The target is the HTH-type transcriptional regulator immR from Ruminococcus.

Target sequence: MKKRVKSSNVFGEKQKLIIAKILINLRELNFLTQTDIAKHLHLSPSTISHYEKGLTVPPTEVVYRLADFYNVTTDYILGKSASRTNLNDTYAIKLTNKMTIGDAVEIMPKMDNAEREHLAYFIEVIGKSKK

Starting antibody Fv, with each chain numbered sequentially: VH: EVQLVQSGAEVKKPGESLKISCKGSGYDFARSAVGWVRQMPGKGLEWMGYINLQNSISRYSEKFKVQVTISADKSISTAYLQWSSLKASDTAMYYCARLYIHNLRSRVVDVWGQGTLVTVSS VL: DIVMTQTPLSLSVTPGQPASISCRSSQSVVNSEGVDVLHWYLQKPGQSPQLLIYEASKRASGVPDRFSGSGSGTDFTLKISRVEAEDVGVYYCMQLIRQPATFGQGTKVEIK

Structure prediction before any mutation:
């Protein structure tokens, strides 16, 4: 008889473990203990430990406060996006009076391999000239 | 331009107090972290500790834990290193440095202040 | 504390010749993302340290191609393919995987 998987989860066990891994990494990058982050959030260390073990899902308020504290998006913490930073400000940067970085990014998926290689070459050359 | 500018050289006597400063500019100081590094004359680099500006938590190497205080004033983008009672053995160059998070993959010390020479002699 | 051991501690090099500096850590410096949190710095005479290589193998902005880093886990190497006069100074490896951060003893590079 197959072991029954619990069906009570919007996030499933896989998703809880994804969130848990992300929270551990963010905390380690900041050299914080679970107690440090618990104190910042006014939560118990055992509550933080349960999030980081994938046993419970952080409530929306906690996700919001962690995203703000670590300067990442809520989508990143929830595992919905690989993007770690909010690119809205970057996308709005003008390359010309008529084109933003966001406009350029829309074009890139439409390029063929030769066009992509030329673009990558220009970016590399420009990057080397920036110090 | 990201910069860390430290306060000027100090000449002190044993037993005196001292507070040196490190002012950051060109980045979001309040969401960053600042470390302090000691270099004794003719010696290598020693990590003293850091302050995480987002939560104001300081952490110290055990060697420095009771000897110095690391603090910050976010309103003026400045971190501090402070002694309550200097010793001759505190004579050294002191650097502040930014702890930068690279692509959420690791911490890197990427920008250093110019250093503050502290001389403690009778 | 993670002990960082550099060899050699001093290196005298003929201009144009290669140089190699070893750094060994007492514990792994690999983080939960699989990244070696091992950095290399150069302190030129009378100057602050400056970042050369980060995450074991990535060159910092403005660092010439003659500098390269390699290794993983506990054993790391900094190579200078052709040493120039401006490369004189003390080279340090540093781990930042765990507090307290620790540096190697430094390797003084001089021109013969």
């Amino acid at each position: 008889m197959k072991k029954r998987v619990k069906s009570s989860n919007v996030f499933g066990e896989k998703q809880k473990l994804i969130i848990a891994k992300i929270l551990i990494n963010l905390r380690e990058l900041n050299f914080l203990t679970q107690t440090d982050i618990a104190k910042h959030l006014h939560l118990s260390p055992s509550t933080i430990s349960h999030y980081e073990k994938g046993l419970t899902v952080p409530p929306t308020e906690v996700v919001y406060r962690l995203a703000d504290f670590y300067n990442v998006t809520t989508d990143y913490i929830l595992g919905k996006s690989a993007s770690r930073t909010n690119l809205n400000d970057t996308y709005a940067i003008k390359l010309t009076n008529k084109m933003t970085i966001g406009d350029a990014v829309e074009i890139m998926p439409k390029m063929d391999n030769a066009e992509r290689e030329h673009l990558a070459y220009f970016i590399e050359v420009i990057g080397k000239s920036k110090k | 331009e990201v910069q860390l500018v430290q306060s000027g050289a100090e000449v002190k006597k044993p037993g005196e107090s001292l507070k040196i400063s490190c002012k950051g500019s060109g980045y979001d100081f309040a969401r960053s972290a600042v470390g302090w590094v000691r270099q004794m004359p003719g010696k290598g680099l020693e990590w003293m500790g850091y302050i995480n500006l987002q939560n104001s938590i300081s952490r110290y190497s055990e060697k420095f834990k009771v000897q110095v205080t690391i603090s910050a004033d976010k309103s003026i983008s400045t971190a501090y290193l402070q002694w309550s009672s200097l010793k001759a053995s505190d004579t050294a160059m002191y650097y502040c440095a930014r702890l930068y998070i690279h692509n959420l993959r690791s911490r890197v010390v990427d920008v250093w202040g110019q250093g503050t020479l502290v001389t403690v002699s009778s | 504390d993670i002990v960082m051991t550099q060899t050699p501690l001093s290196l005298s090099v003929t201009p144009g010749q290669p140089a190699s500096i070893s750094c060994r850590s007492s514990q792994s410096v690999v983080n939960s993302e699989g990244v070696d949190v091992l950095h290399w710095y150069l302190q030129k005479p009378g100057q602050s340290p400056q970042l050369l290589i980060y995450e074991a193998s990535k060159r910092a902005s403005g660092v010439p191609d003659r500098f390269s880093g390699s290794g993983s886990g506990t054993d790391f190497t900094l190579k200078i393919s052709r040493v120039e006069a401006e490369d004189v100074g003390v080279y340090y490896c540093m781990q930042l995987i765990r507090q307290p951060a620790t540096f190697g003893q430094g390797t003084k590079v001089e021109i013969k």

All structures and outcomes here are computed predictions rather than measurements, and real binding may differ.

Round 1 makes the heavy-chain mutation N52H in CDR-H2, and predicted affinity is about unchanged. Asn52 only grazes target Asn30, whereas histidine hydrogen bonds to it and also rests against target Leu32 and Phe69. Meanwhile, light-chain Ser32 loses its hydrogen bond to target Glu28, which may offset the gain. The starting design remains the current lead.

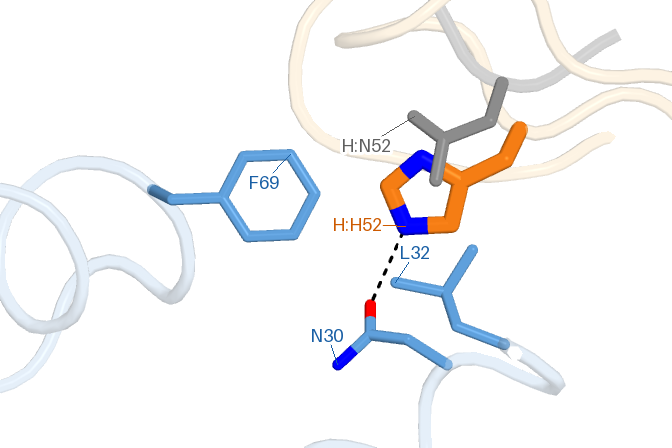
Heavy-chain N52H, with the old side chain in gray, the new one in orange, and target Asn30, Leu32 and Phe69 in blue. Dashes in these pictures mark polar contacts in a single prediction; the text follows the consensus of the predictions, so the two can differ.

Round 2 tries heavy-chain R105E in CDR-H3, which is predicted to bind worse and is dropped. Arg105 makes only marginal contact with target Leu29, and the glutamate cannot be placed reliably. The charge is reversed, but the contacts do not explain the loss.

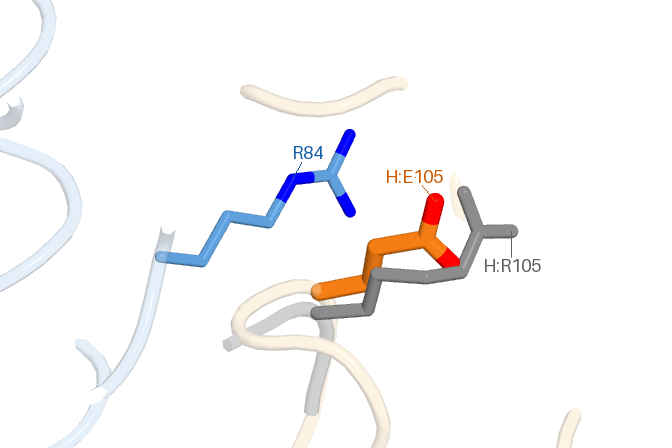
Heavy-chain R105E, shown with target Arg84.

Round 3 pairs heavy-chain Q54P in CDR-H2 with heavy-chain R107V in CDR-H3. The combination is computed to be neutral and is not kept. Valine preserves the packing of Arg107 against target Leu29 and Phe31, but not its hydrogen bond to the Leu29 backbone. Proline gives up the bond from Gln54 to the backbone of target Phe69, and heavy-chain Arg105 ends up near the like-charged target Arg84. Why these apparent costs leave no mark is unclear.

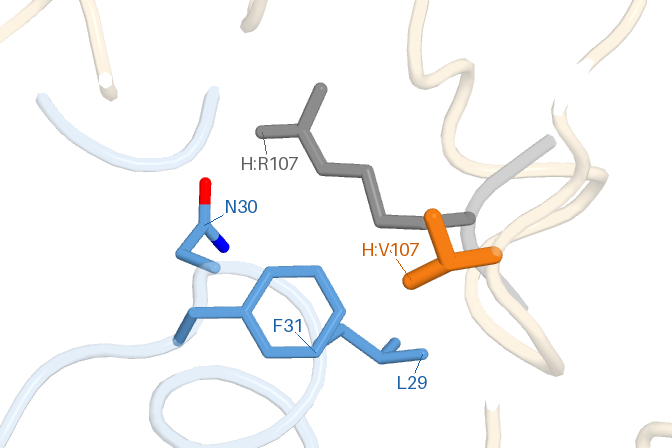
Heavy-chain R107V beside target Leu29, Asn30 and Phe31.

In round 4, heavy-chain R107T is expected to enhance affinity and gives a new current lead. Like arginine, threonine hydrogen bonds to the backbone of target Leu29 and lies against Phe31, although it no longer packs against Leu29. A short hydroxyl-bearing side chain plausibly makes this bond at a lower cost in flexibility than arginine, while the similarly shaped valine cannot make it at all.

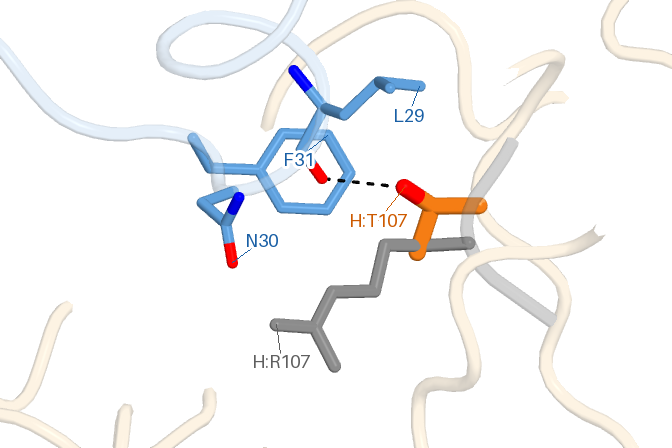
Heavy-chain R107T beside target Leu29, Asn30 and Phe31.

Round 5 tests heavy-chain Q54P alone, and the variant is predicted to bind about as well as the current lead. A hydrogen bond to the backbone of target Phe69 is exchanged for nonpolar contact with the same residue, apparently an even trade. Gln54 stays.

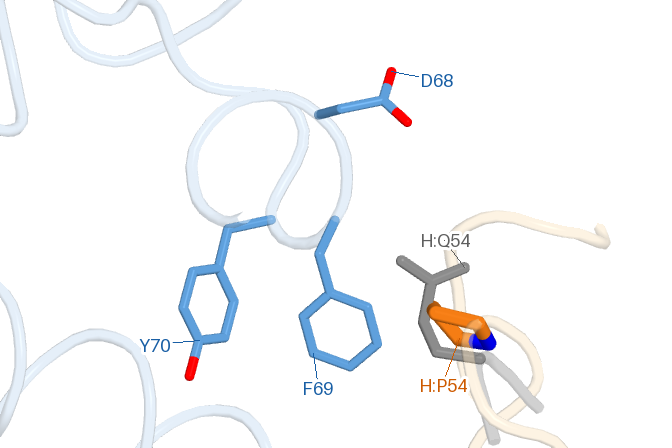
Heavy-chain Q54P with target Asp68, Phe69 and Tyr70.

Round 6 introduces heavy-chain N52M, with no clear change in expected affinity. Methionine reaches target Asn30, Leu32 and Phe69, where asparagine scarcely meets Asn30. As with histidine, filling this space seems insufficient by itself, and the mutation is set aside.

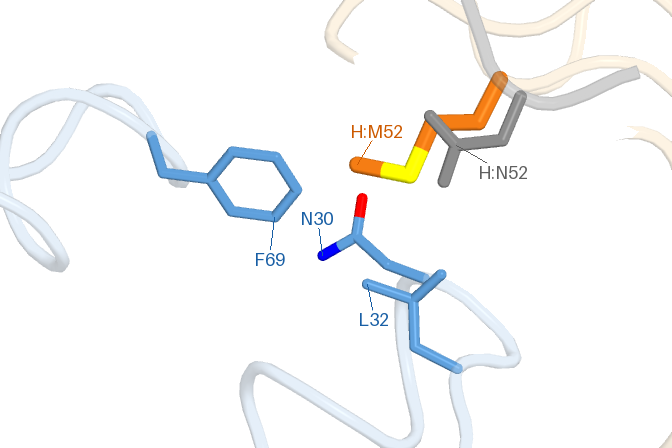
Heavy-chain N52M with target Asn30, Leu32 and Phe69.

Round 7 combines heavy-chain N52H with light-chain S32R in CDR-L1. Together they are predicted to stabilize the complex, and both enter the current lead. His52 again hydrogen bonds to target Asn30 and contacts Leu32 and Phe69. Light-chain Arg32 replaces serine's hydrogen bond to target Glu28 with a salt bridge, and its long side chain lies along target Ile24 and Glu28. Since N52H alone is neutral in round 1, the arginine probably matters, though it may need the histidine alongside it.

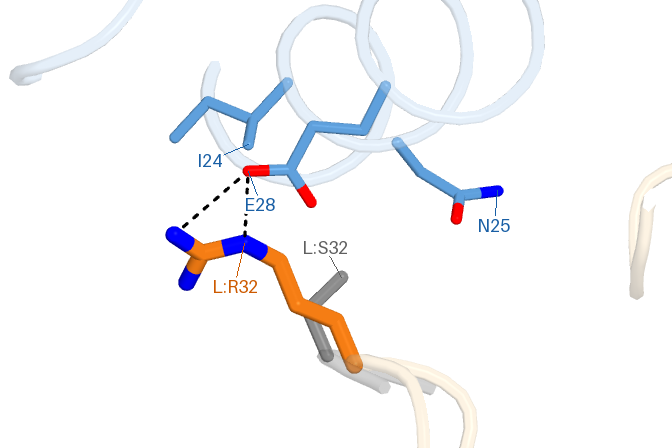
Light-chain S32R near target Ile24, Asn25 and Glu28.

In round 8, light-chain L96Y in CDR-L3 is computed to be unfavorable. Both leucine and tyrosine touch target Phe31, but with tyrosine present, heavy-chain Leu99 loses its own contact with that ring. The larger side chain may crowd a pocket that the two chains share, and Leu96 is retained.

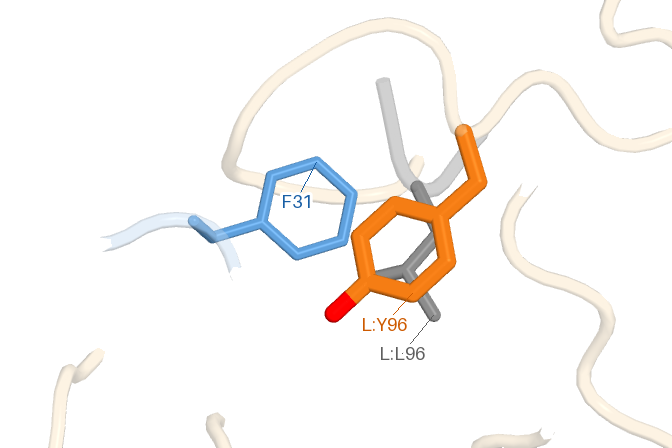
Light-chain L96Y next to target Phe31.

Round 9 makes heavy-chain R31Y in CDR-H1, which leaves predicted binding much the same. In the current lead, Arg31 forms a salt bridge with target Asp68, hydrogen bonds to its backbone and leans on target Asn71. Tyrosine keeps the latter two contacts and substitutes a hydrogen bond for the salt bridge, suggesting that a positive charge is not essential here. The current lead keeps Arg31.

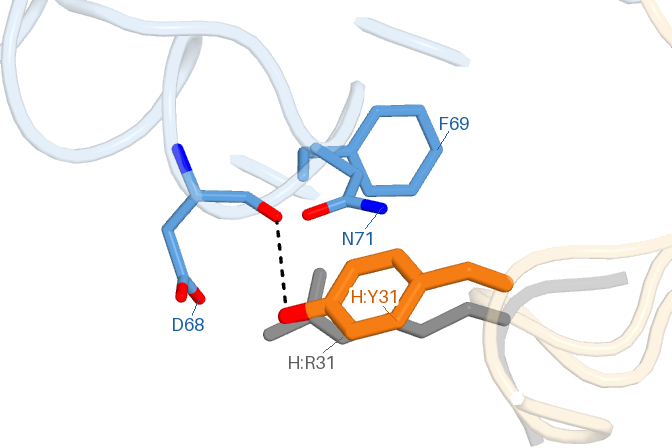
Heavy-chain R31Y with target Asp68, Phe69 and Asn71.

Round 10 brings two light-chain mutations, E33D in CDR-L1 and L96R. The pair is expected to reduce affinity sharply and is discarded. The shorter Asp33 nearly loses touch with target Asn25, while Arg96 still meets target Phe31. Heavy-chain Arg59 gains a hydrogen bond to target Thr33, but heavy-chain Arg31 and Leu99 part from target Asn71 and Phe31 respectively, and heavy-chain Gln54 loses its bond to target Phe69. A charge in the nonpolar pocket around Phe31 could unsettle the wider interface, although neither mutation is tested alone.

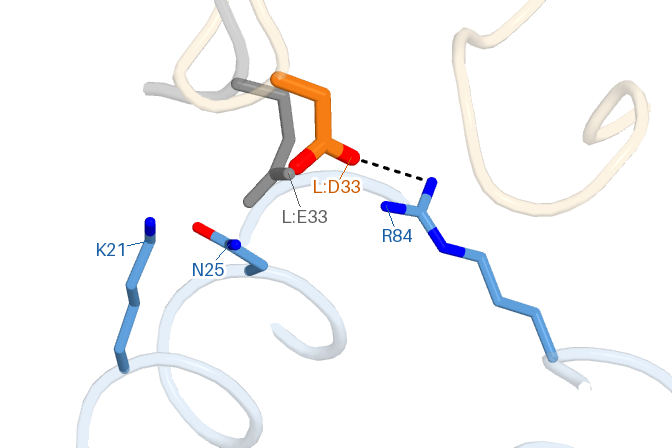
Light-chain E33D with target Lys21, Asn25 and Arg84.

Round 11 joins heavy-chain I101Y in CDR-H3 to light-chain E33N. This variant is predicted to bind worse, so neither is carried forward. Tyr101 keeps isoleucine's contact with target Leu29 and adds packing and a hydrogen bond to target Asn30. Light-chain Asn33 hydrogen bonds to target Asn25, which glutamate simply rests against. Elsewhere, heavy-chain Gln54 loses its bond to the target Phe69 backbone. New hydrogen bonds may fail to repay the cost of removing water from polar groups, but the contacts give no clear cause.

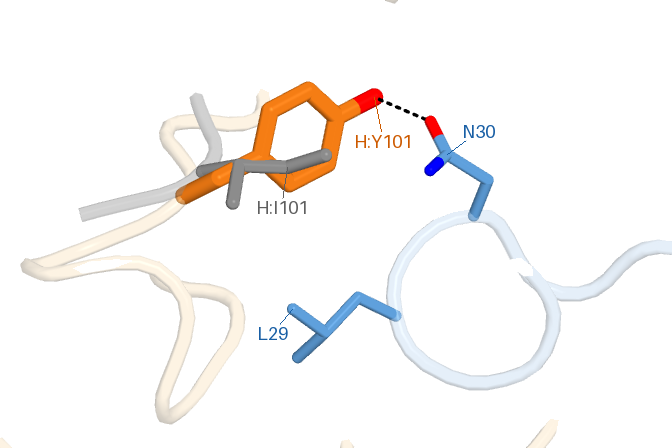
Heavy-chain I101Y beside target Leu29 and Asn30.

In round 12, heavy-chain A33M in CDR-H1 is computed to be favorable and joins the current lead. Alanine has no consistent contact with the target, whereas methionine extends to target Asn30 and Phe31. Its flexible, nonpolar side chain likely fills empty space beside the aromatic ring without displacing its neighbors.

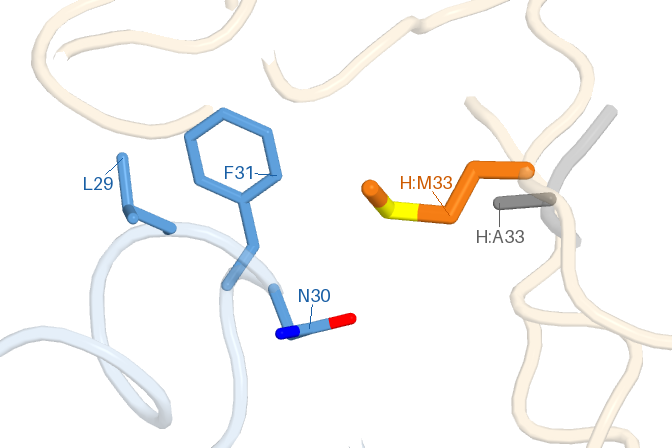
Heavy-chain A33M with target Leu29, Asn30 and Phe31.

Round 13 changes CDR-H3 through heavy-chain I101L and N103V, which together are predicted to destabilize the complex and are not adopted. Leu101 still contacts target Leu29, and Val103 keeps the backbone hydrogen bond that asparagine makes to target Arg84. However, neighboring heavy-chain Leu104 comes away from target Tyr76. Altered side-chain branching may shift the loop, with either or both mutations responsible.

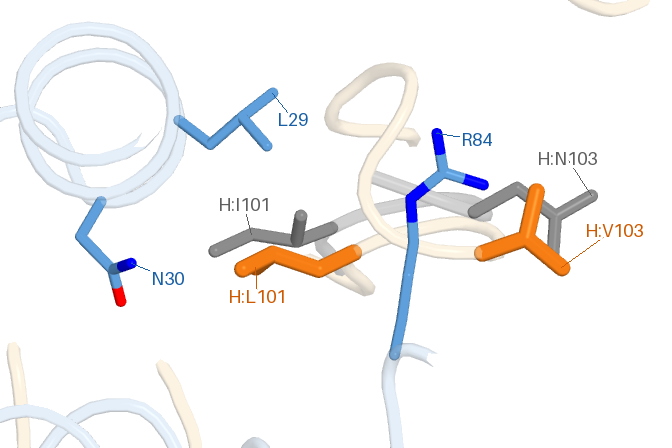
Heavy-chain I101L and N103V with target Leu29, Asn30 and Arg84.

Round 14 pairs heavy-chain N55L in CDR-H2 with heavy-chain N103D. The variant is predicted to bind better, and both mutations are kept. Asn55 only brushes target Leu32, His40 and Phe69, while leucine settles against all three. Asp103 has no stable target contact, so the bond to target Arg84 disappears, and heavy-chain Arg31 gains a hydrogen bond to the target Phe69 backbone. Covering a largely nonpolar patch with leucine is a reasonable explanation, but the two contributions cannot be separated.

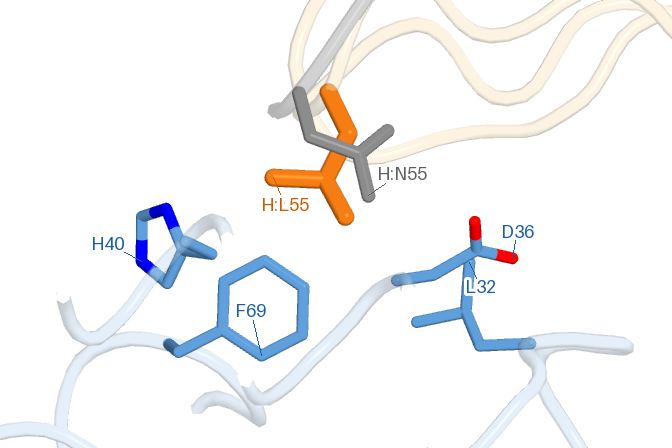
Heavy-chain N55L with target Leu32, Asp36, His40 and Phe69.

The best design overall carries heavy-chain A33M, N52H, N55L, N103D and R107T with light-chain S32R. It is predicted to bind far better than the starting design, and its interface is modelled with confidence.

Final sequence: VH: EVQLVQSGAEVKKPGESLKISCKGSGYDFARSMVGWVRQMPGKGLEWMGYIHLQLSISRYSEKFKVQVTISADKSISTAYLQWSSLKASDTAMYYCARLYIHDLRSTVVDVWGQGTLVTVSS VL: DIVMTQTPLSLSVTPGQPASISCRSSQSVVNREGVDVLHWYLQKPGQSPQLLIYEASKRASGVPDRFSGSGSGTDFTLKISRVEAEDVGVYYCMQLIRQPATFGQGTKVEIK

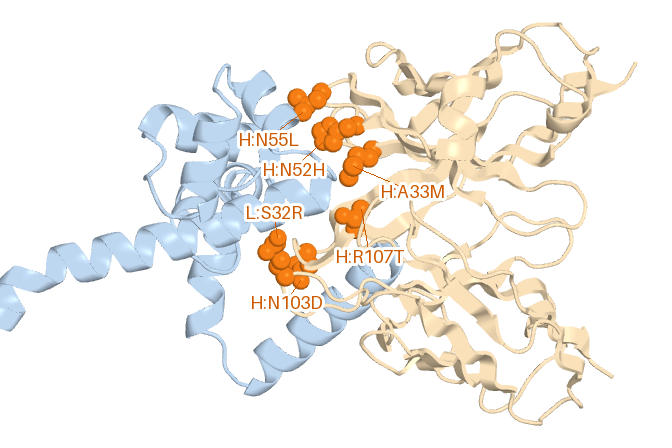
The whole final complex, with the target in pale blue, the binder in pale orange and the side chains that differ from the start as orange spheres.

For this target, the predictions favor a binder that closely surrounds the stretch from Leu29 to Leu32. Target Phe31 is the center, enclosed by heavy-chain Met33, Tyr50, Leu99 and Thr107 and by light-chain Leu96 and Gln99. Here they favor a long nonpolar side chain at heavy-chain position 33, a compact hydrogen bond donor at heavy-chain 107, and leucine over tyrosine at light-chain 96. In the best combination, heavy-chain His52 and Leu55 cover target Leu32 and Phe69, while the aliphatic heavy-chain Ile101 and Leu104 meet target Leu29 and the surface around Tyr76, respectively.

Around this core, the favored design matches target acids with arginines: light-chain Arg32 with Glu28, and heavy-chain Arg59 with Asp36. Heavy-chain positions 31 and 54 appear more tolerant, accepting tyrosine and proline respectively. The predictions argue against glutamate at heavy-chain 105, against the tested pairs that replace heavy-chain Ile101, and most strongly against light-chain E33D with L96R. They generally favor added contact that leaves the existing packing around target Phe31 and Tyr76 intact.